The target was a phage P1-related protein from Bacillota, possibly a single domain of it.

Target sequence: MTLVKNKCCLNGPLPYTTTNDELYDYFIKNIYYGDLKINGMKIKVFTTPVEDNRIQGYFHLTTKTKKDFGIKIRMKEKRAYFINYIVPMINNYLRCSDCKNLECNKIKVWTAPYKNTKRTKLLYSDELYSYIIILEKNKNDMYIVSSYLIDEPGYLENVLKEYNKYKKVS

Starting minibinder sequence: MSYKVTEEQKELLREMLRRLENGEDVSEVLTEENKKKLEEIVIKLFVSPDTEIVDLNFDVDFDDPDEAKKFLKHLLEKANQ

The two are predicted to dock like this:
């Protein structure tokens, strides 16, 4: 018998039929209140401003805003359906060296300079999707400052180059 | 293509602007029904068809006829590009 495949911690995005209320409930329960930690530091999201009874961290991870004369439009982006990657990527990246899933490309984690600070990045990339989480330390906490899908092959190459440069230092 | 604003929708913009230029009360021109039609036009101008809108807000004082006219002129200009 061939090797038994480990249960995959990343099984694709949330269904594209998931409503904004369901996405927000997921975000609140699993990310905001999820008690996530990396390197012993609590992971936090931005809470202000509050719009439509939702905290800014939700919009920051899920939407793009377009402004024009007299108009403000907030649009849901495809990355909104990938917020279910955040918890397993943060919880499981240390276990990737022992993971028996031979078809998994593994979660890549590194810390690189950014202006006067450092940013910790988590990347999962497979043949369909590349999702990155960007964290920045503030005092004793780590903030999710960005997360997104990488859709351009050239940009992915640059991200992987940075990973290879800094992976031994992280 | 981004020019999916119909000629009927462009004529709505021209008619609303004409009514305001002729001194009609802003509240009679910019009814809730007409504001909803403006939202449909804005969506066609600024949002691709397969994109879900979470929130759309006008930051225009629709009680000020000069601001309302400027906004309608802006939308009509965009619709004709």
């Amino acid at each position: 018998m061939t090797l038994v495949k480990n249960k995959c911690c990343l099984n694709g995005p949330l269904p594209y039929t998931t409503t904004n209320d369901e996405l927000y409930d997921y975000f609140i329960k699993n990310i905001y209140y999820g008690d996530l930690k990396i390197n012993g530091m609590k992971i936090k999201v931005f809470t202000t401003p509050v719009e439509d009874n939702r905290i800014q961290g939700y919009f920051h991870l899920t939407t793009k805003t377009k402004k024009d004369f007299g108009i403000k439009i907030r649009m849901k982006e495809k990355r909104a359906y990938f917020i279910n990657y955040i918890v397993p990527m943060i919880n499981n990246y240390l276990r990737c060296s022992d993971c028996k899933n031979l078809e998994c490309n593994k979660i890549k984690v590194w810390t690189a300079p950014y202006k006067n600070t450092k940013r910790t990045k988590l990347l999962y990339s497979d043949e369909l999707y590349s999702y990155i989480i960007i964290l920045e330390k503030n005092k004793n906490d780590m903030y999710i400052v960005s997360s997104y899908l990488i859709d351009e092959p050239g940009y992915l190459e640059n991200v992987l180059k940075e990973y290879n440069k800094y992976k031994k230092v992280s | 293509m981004s020019y999916k604003v119909t000629e009927e929708q462009k004529e709505l913009l021209r008619e609303m602007l004409r009514r305001l230029e002729n001194g009609e009360d802003v509240s009679e021109v910019l009814t809730e029904e007409n504001k909803k039609k403006l939202e449909e036009i804005v969506i066609k101008l600024f949002v691709s068809p397969d994109t879900e809108i979470v929130d759309l807000n006008f930051d225009v004082d629709f009680d000020d006829p000069d601001e309302a006219k400027k906004f309608l002129k802006h939308l009509l200009e965009k619709a004709n590009q």

Every structure and binding outcome described here was computed, and none was measured experimentally.

## Candidate 1: V54Q

V54Q, in the binder's strand, left predicted binding essentially unchanged. Val54 had formed a backbone hydrogen bond with target Arg74 and packed against Arg74 and Lys76. Glutamine lost only the Lys76 contact, suggesting that the backbone pairing mattered more. The starting design remained the parent sequence.

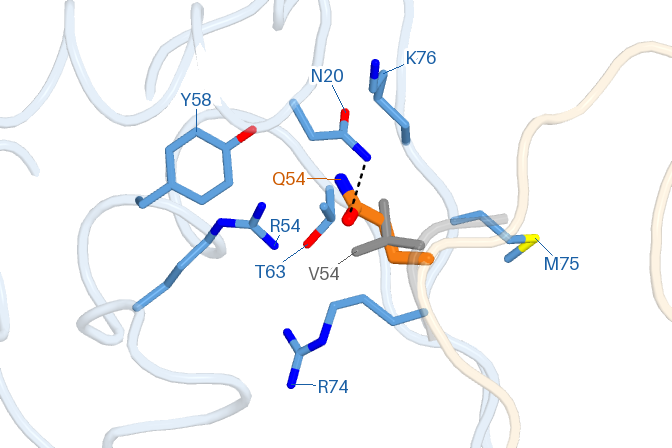
V54Q near target Asn20, Arg74 and Lys76, with the old side chain in gray, the new one in orange and target residues in blue. These views use one predicted model apiece and draw its polar contacts as dashes; only those that persist from model to model count as bonds in the text.

## Candidate 2: F71A

In the binder's third helix, F71A was predicted to destabilize the complex severely. Phe71 had rested against target Phe69, Gly70 and Ile71, and with alanine no reliable binding mode emerged. A methyl group presumably could not replace the ring's broad hydrophobic surface. The substitution was discarded.

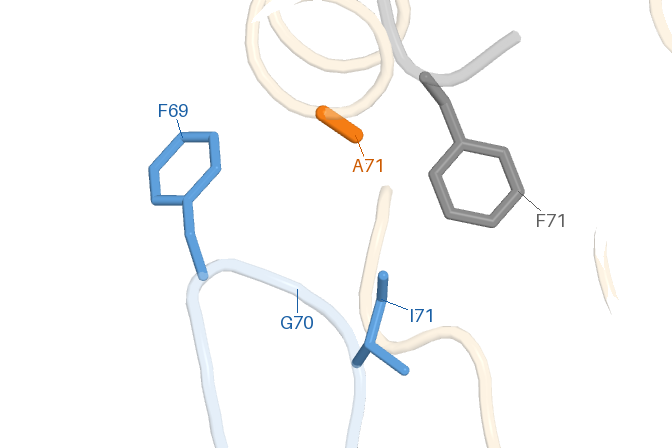
F71A beside target Phe69, Gly70 and Ile71.

## Candidate 3: K78T

Predicted affinity was about the same after K78T, further along that helix. Lys78 had only grazed target Asp68, and threonine made no persistent contact with the target. The positive charge therefore appeared dispensable in this parent sequence, which was retained.

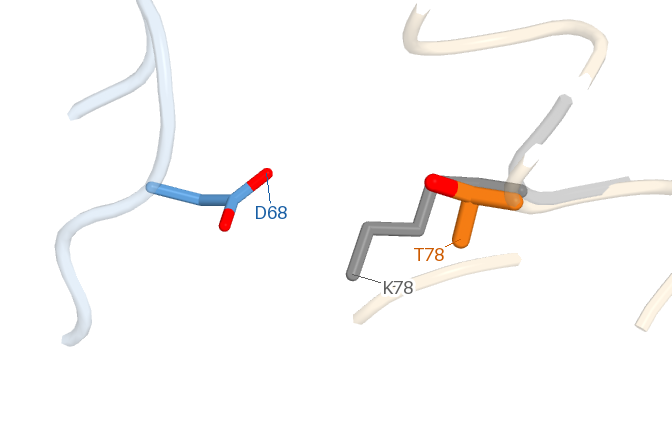
K78T near target Asp68.

## Candidate 4: V60E

The substitution V60E, in the loop after the binder's strand, was expected to reduce affinity. Val60 had packed against target Gly70, whereas glutamate found no stable partner. Glycine exposes the backbone to close nonpolar packing but offers no charge to a carboxylate, which may explain the loss. Valine was kept.

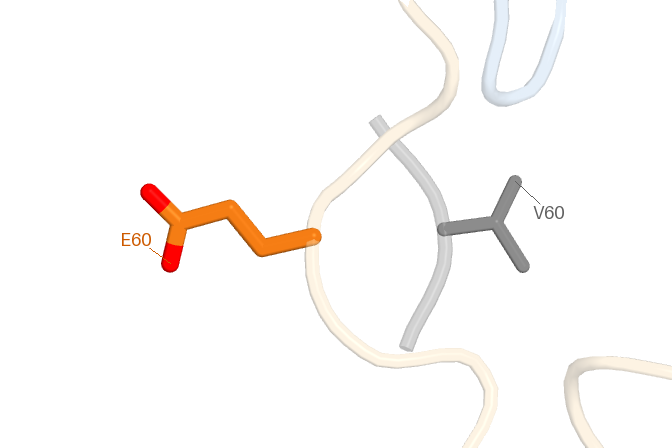
V60E with the old binder superimposed on the new pose and no target residue near enough to be drawn.

## Candidate 5: F58D

Predicted binding was sharply reduced by F58D, in the binder's strand. Phe58 had lain against target Ile71, and the aspartate variant could not be placed on the target with confidence. Burying a charge beside an aliphatic side chain is costly, a likely reason for the result. The parent sequence stood.

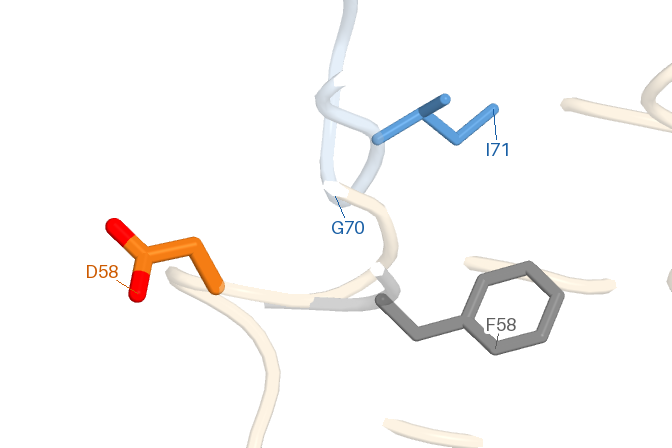
The F58D variant superimposed on the earlier pose, beside target Gly70 and Ile71.

## Candidate 6: I53H

With I53H, just before the binder's strand, predicted affinity was lower. Ile53 had packed against target Ile73, while histidine merely brushed Ile73, Arg74 and Met75. Binder Phe46 also lost contact with target Lys66, and binder Asp55 came close to the like-charged target Asp52. The polar ring seemed a poor match for this hydrophobic surface and was not adopted.

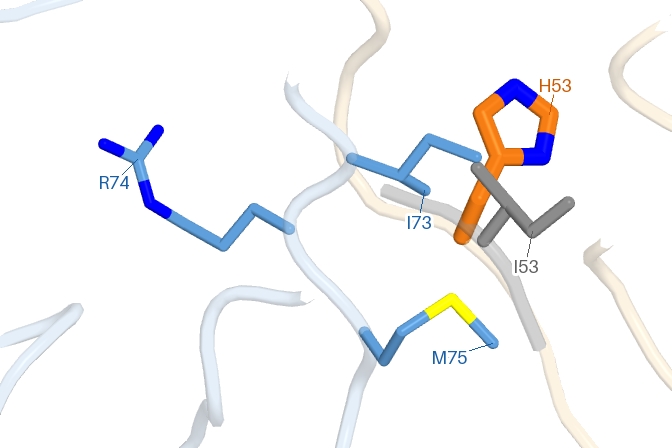
I53H beside target Ile73, Arg74 and Met75.

## Candidate 7: E52P

E52P, in the same binder loop, was predicted to destabilize the complex. Glu52 had made a hydrogen bond to target Asn20 and a salt bridge to target Lys76. Proline preserved the backbone hydrogen bond and packing with Lys76 but lost both side-chain polar interactions, pointing to a role for the carboxylate. Glutamate stayed.

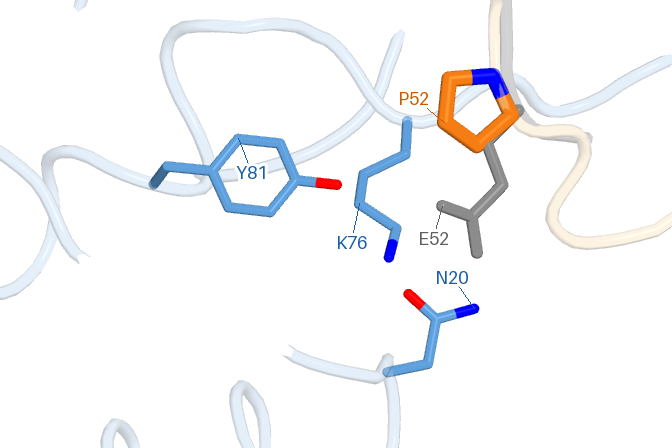
E52P among target Asn20, Lys76 and Tyr81.

## Candidate 8: F58Q

A second substitution at binder position 58, F58Q, was expected to reduce affinity. The parent's phenylalanine had contacted target Ile71, and glutamine gave no trustworthy pose. The penalty was smaller than with aspartate, consistent with a hydrophobic site that tolerates a neutral polar group poorly and a charge still less. The candidate was set aside.

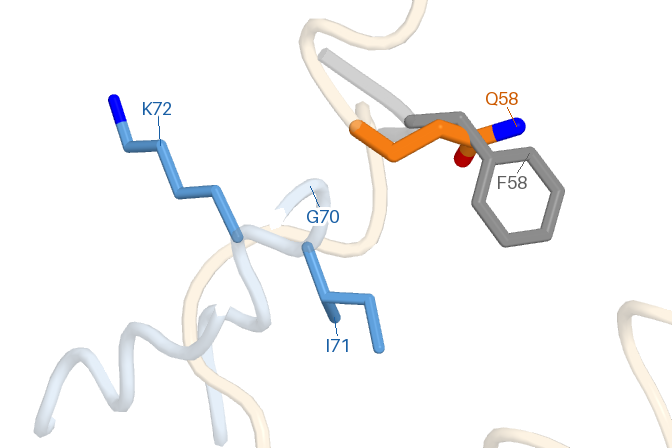
The F58Q variant overlaid on the earlier pose, near target Gly70, Ile71 and Lys72.

## Candidate 9: D55E

D55E, in the binder's strand, made no appreciable difference to predicted binding. Like aspartate, glutamate paired with target Arg74 through the backbone, and its longer side chain added a salt bridge to that residue. Binder Leu56, however, lost its packing on target Ile73. These changes may have offset each other, and the parent sequence was unchanged.

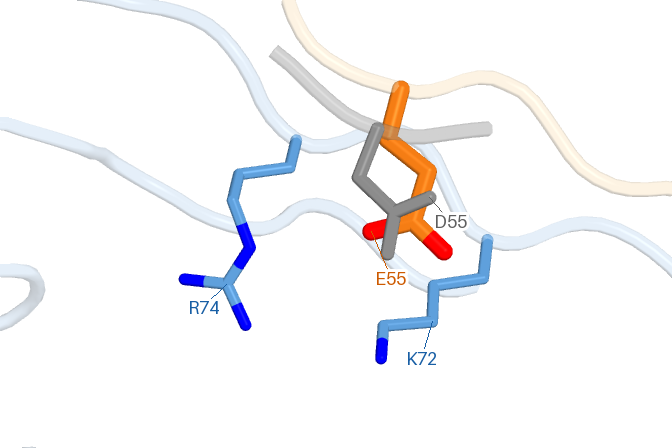
D55E near target Lys72 and Arg74.

## Candidate 10: E52Y

Predicted affinity was far lower with E52Y in the binder's loop. In place of glutamate's bonds to target Asn20 and Lys76, no dependable arrangement of the complex was found. Tyrosine, like proline, removed the negative charge, and its bulk may have added to the damage. It was not carried forward.

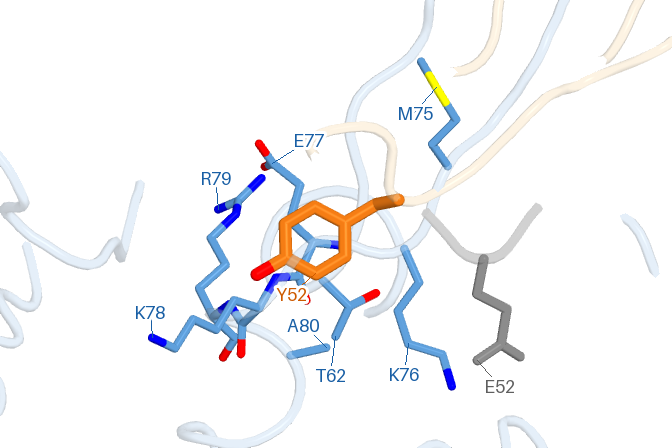
The E52Y variant overlaid on the earlier pose, near target Thr62 and the segment from Met75 to Ala80.

## Candidate 11: V42I

The conservative substitution V42I, in the binder's second helix, reduced predicted binding. Valine and isoleucine both packed against target Ile71, so the contacts did not explain the difference, although the extra carbon might have crowded the site. Val42 was retained.

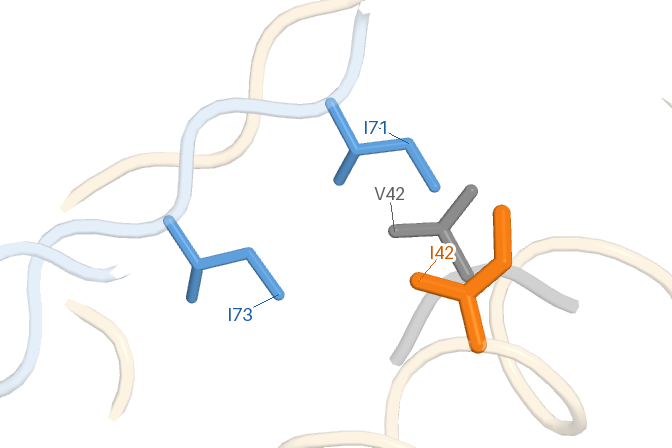
V42I beside target Ile71 and Ile73.

## Candidate 12: L56F

L56F, in the binder's strand, was predicted to destabilize the complex. Leu56 had packed against target Ile73, but the phenylalanine variant yielded no convincing pose. Since both residues are hydrophobic, the size or shape of the ring was the more plausible cause. Leucine remained.

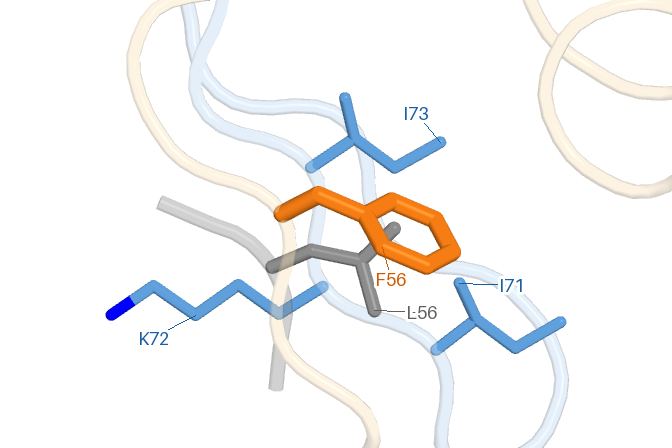
L56F near target Ile71, Lys72 and Ile73.

## Candidate 13: D55V

The strand substitution D55V was expected to enhance affinity greatly. Valine kept aspartate's backbone hydrogen bond with target Arg74 and added packing against Arg74 and target Phe59. Neighbouring binder Val54 gained contacts with target Asn20 and Thr63, although binder Phe46 lost its contact with target Ile73.

Valine favors strand conformations, and it removed a negative charge from the vicinity of target Glu51 and Asp52. Together with the nonpolar packing, this could explain why it helped where glutamate had not. This candidate became the parent sequence.

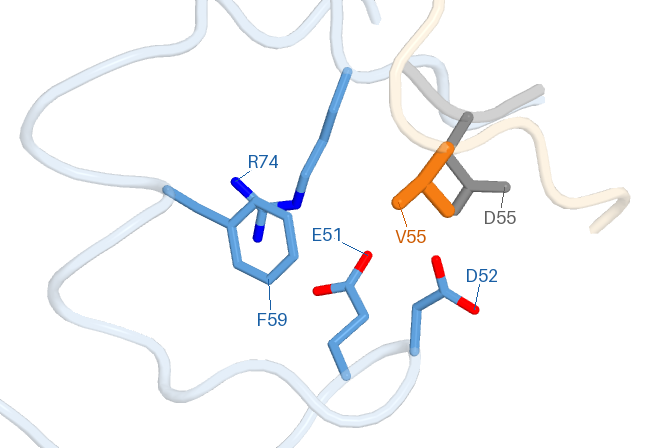
D55V among target Glu51, Asp52, Phe59 and Arg74.

## Candidate 14: F46M

Predicted binding was largely unaffected by F46M, in the binder's second helix. Phe46 had packed against target Asp68 and Ile71. Methionine kept both contacts, reached target Lys66 and Ile73, and formed a hydrogen bond to Lys66 involving the backbone. Elsewhere, binder Phe58 regained contact with target Ile71, and binder Lys78 formed a salt bridge with target Asp68. The added contacts brought no evident advantage, suggesting that either large nonpolar residue sufficed. Phe46 was kept.

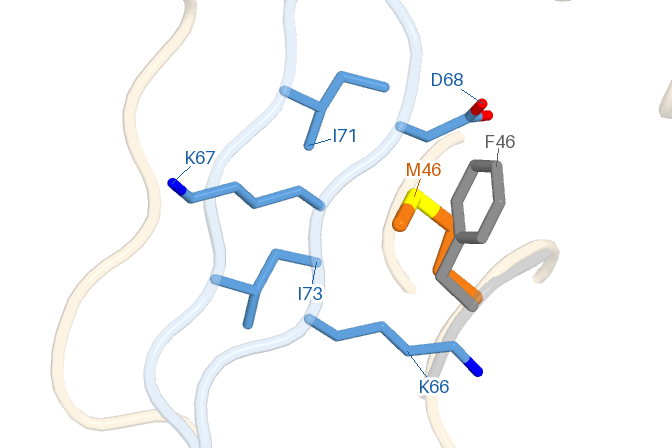
F46M near target Lys66, Asp68, Ile71 and Ile73.

## Candidate 15: L75F

L75F, in the binder's third helix, lowered predicted affinity. Leu75 had made only glancing contact with target Ile71, whereas phenylalanine packed against it. The contacts of binder Phe58 with target Ile71 and binder Lys78 with target Asp68 appeared here too. These gains did not account for the decline, though the larger ring may have strained the binder's own packing. The substitution was dropped.

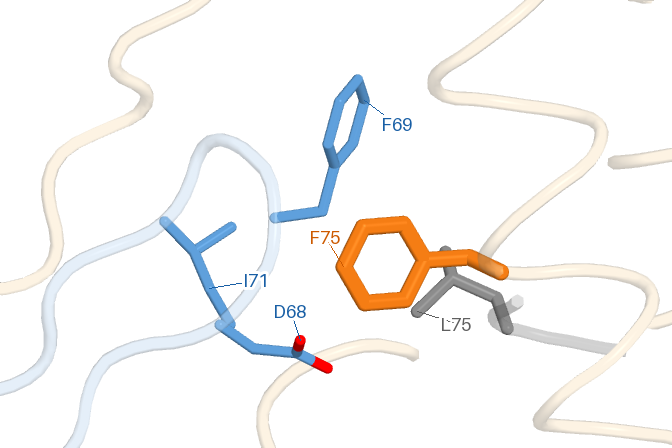
L75F beside target Asp68, Phe69 and Ile71.

## Candidate 16: T51E

In the loop preceding the binder's strand, T51E was predicted to stabilize the complex. Glutamate maintained threonine's packing on target Met75 and added a salt bridge to target Lys66. Binder Phe46 also gained a hydrogen bond to Lys66 involving the backbone, binder Ile53 packed against Met75, and binder Asn57 formed a hydrogen bond to target Glu51. A long acidic side chain probably suited this site because it could both lie along the methionine and reach the lysine. The candidate became the parent sequence, carrying D55V and T51E.

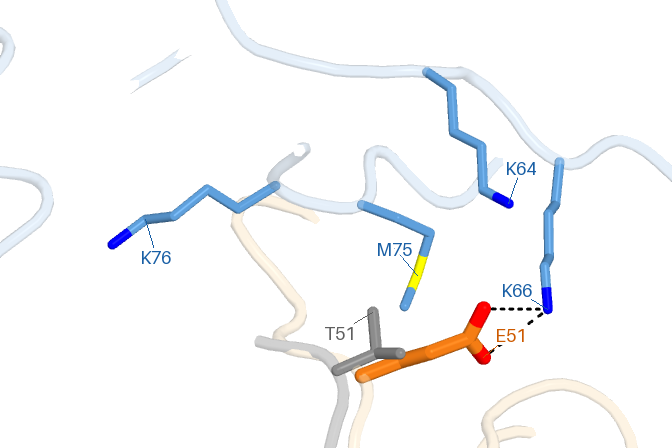
T51E among target Lys64, Lys66, Met75 and Lys76.

## Candidate 17: V54H

Predicted binding was reduced by V54H, in the binder's strand. Val54 had packed against target Asn20, Phe59, Thr63 and Lys76. Histidine kept the first three contacts and the backbone bond to target Arg74, added packing on target Arg54, Tyr58 and Arg74, and formed a hydrogen bond to Tyr58. It lost the Lys76 contact, but so had glutamine in the starting design, without penalty. The contacts thus offered no clear explanation, and valine was retained.

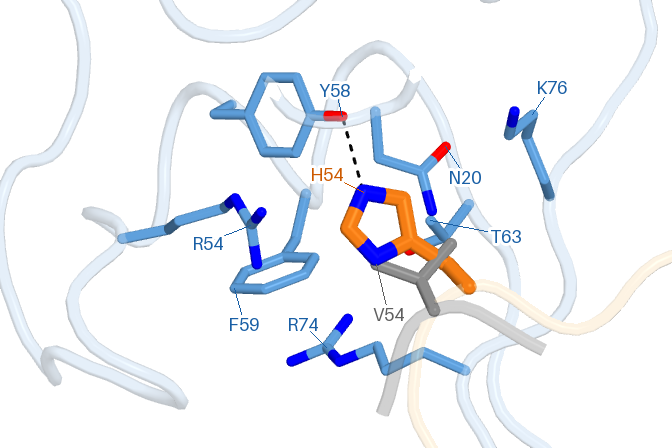
V54H among target Asn20, Arg54, Tyr58, Phe59, Thr63, Arg74 and Lys76.

## The final design

The best design was candidate 16, combining T51E and D55V. Its interface was modelled with confidence, and its predicted affinity was far higher than that of the starting design.

Final sequence: MSYKVTEEQKELLREMLRRLENGEDVSEVLTEENKKKLEEIVIKLFVSPDEEIVVLNFDVDFDDPDEAKKFLKHLLEKANQ

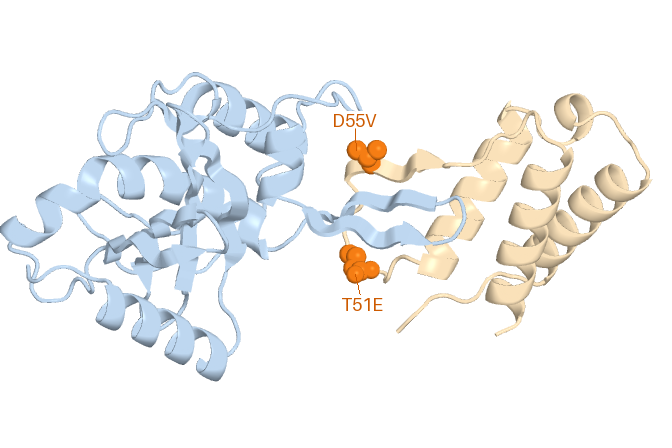
The final complex, with the target in pale blue, the binder in pale orange and the substituted side chains as orange spheres.

## What the target required

The predictions favored a binder whose residues 52, 54, 55, 57 and 59 paired through the backbone with target Lys76, Arg74, Lys72 and Gly70. Along this stretch, valine at binder position 55, against target Phe59, gave the largest predicted gain over an acidic residue. Position 54 accepted valine or, in the starting design, glutamine, while histidine was disfavored.

Target Phe69, Gly70, Ile71, Ile73 and Met75 formed a surface best met by nonpolar side chains: binder Val42, Ile53, Leu56, Val60 and Phe71, with phenylalanine or methionine at 46. Phenylalanine was also preferred at binder position 58, although its direct contact was not present in every model. Glutamates were favored at binder positions 51 and 52, opposite target Lys66 and Lys76, whereas the lysine at 78 appeared optional.

The predictions argued against truncating binder Phe71, replacing Glu52 with proline or tyrosine, and placing polar or charged residues at 53, 58 or 60. They also disfavored the larger side chains tried at 42, 56 and 75. Additional contacts alone did not ensure higher predicted affinity, which seemed to depend on matching both size and charge to each site.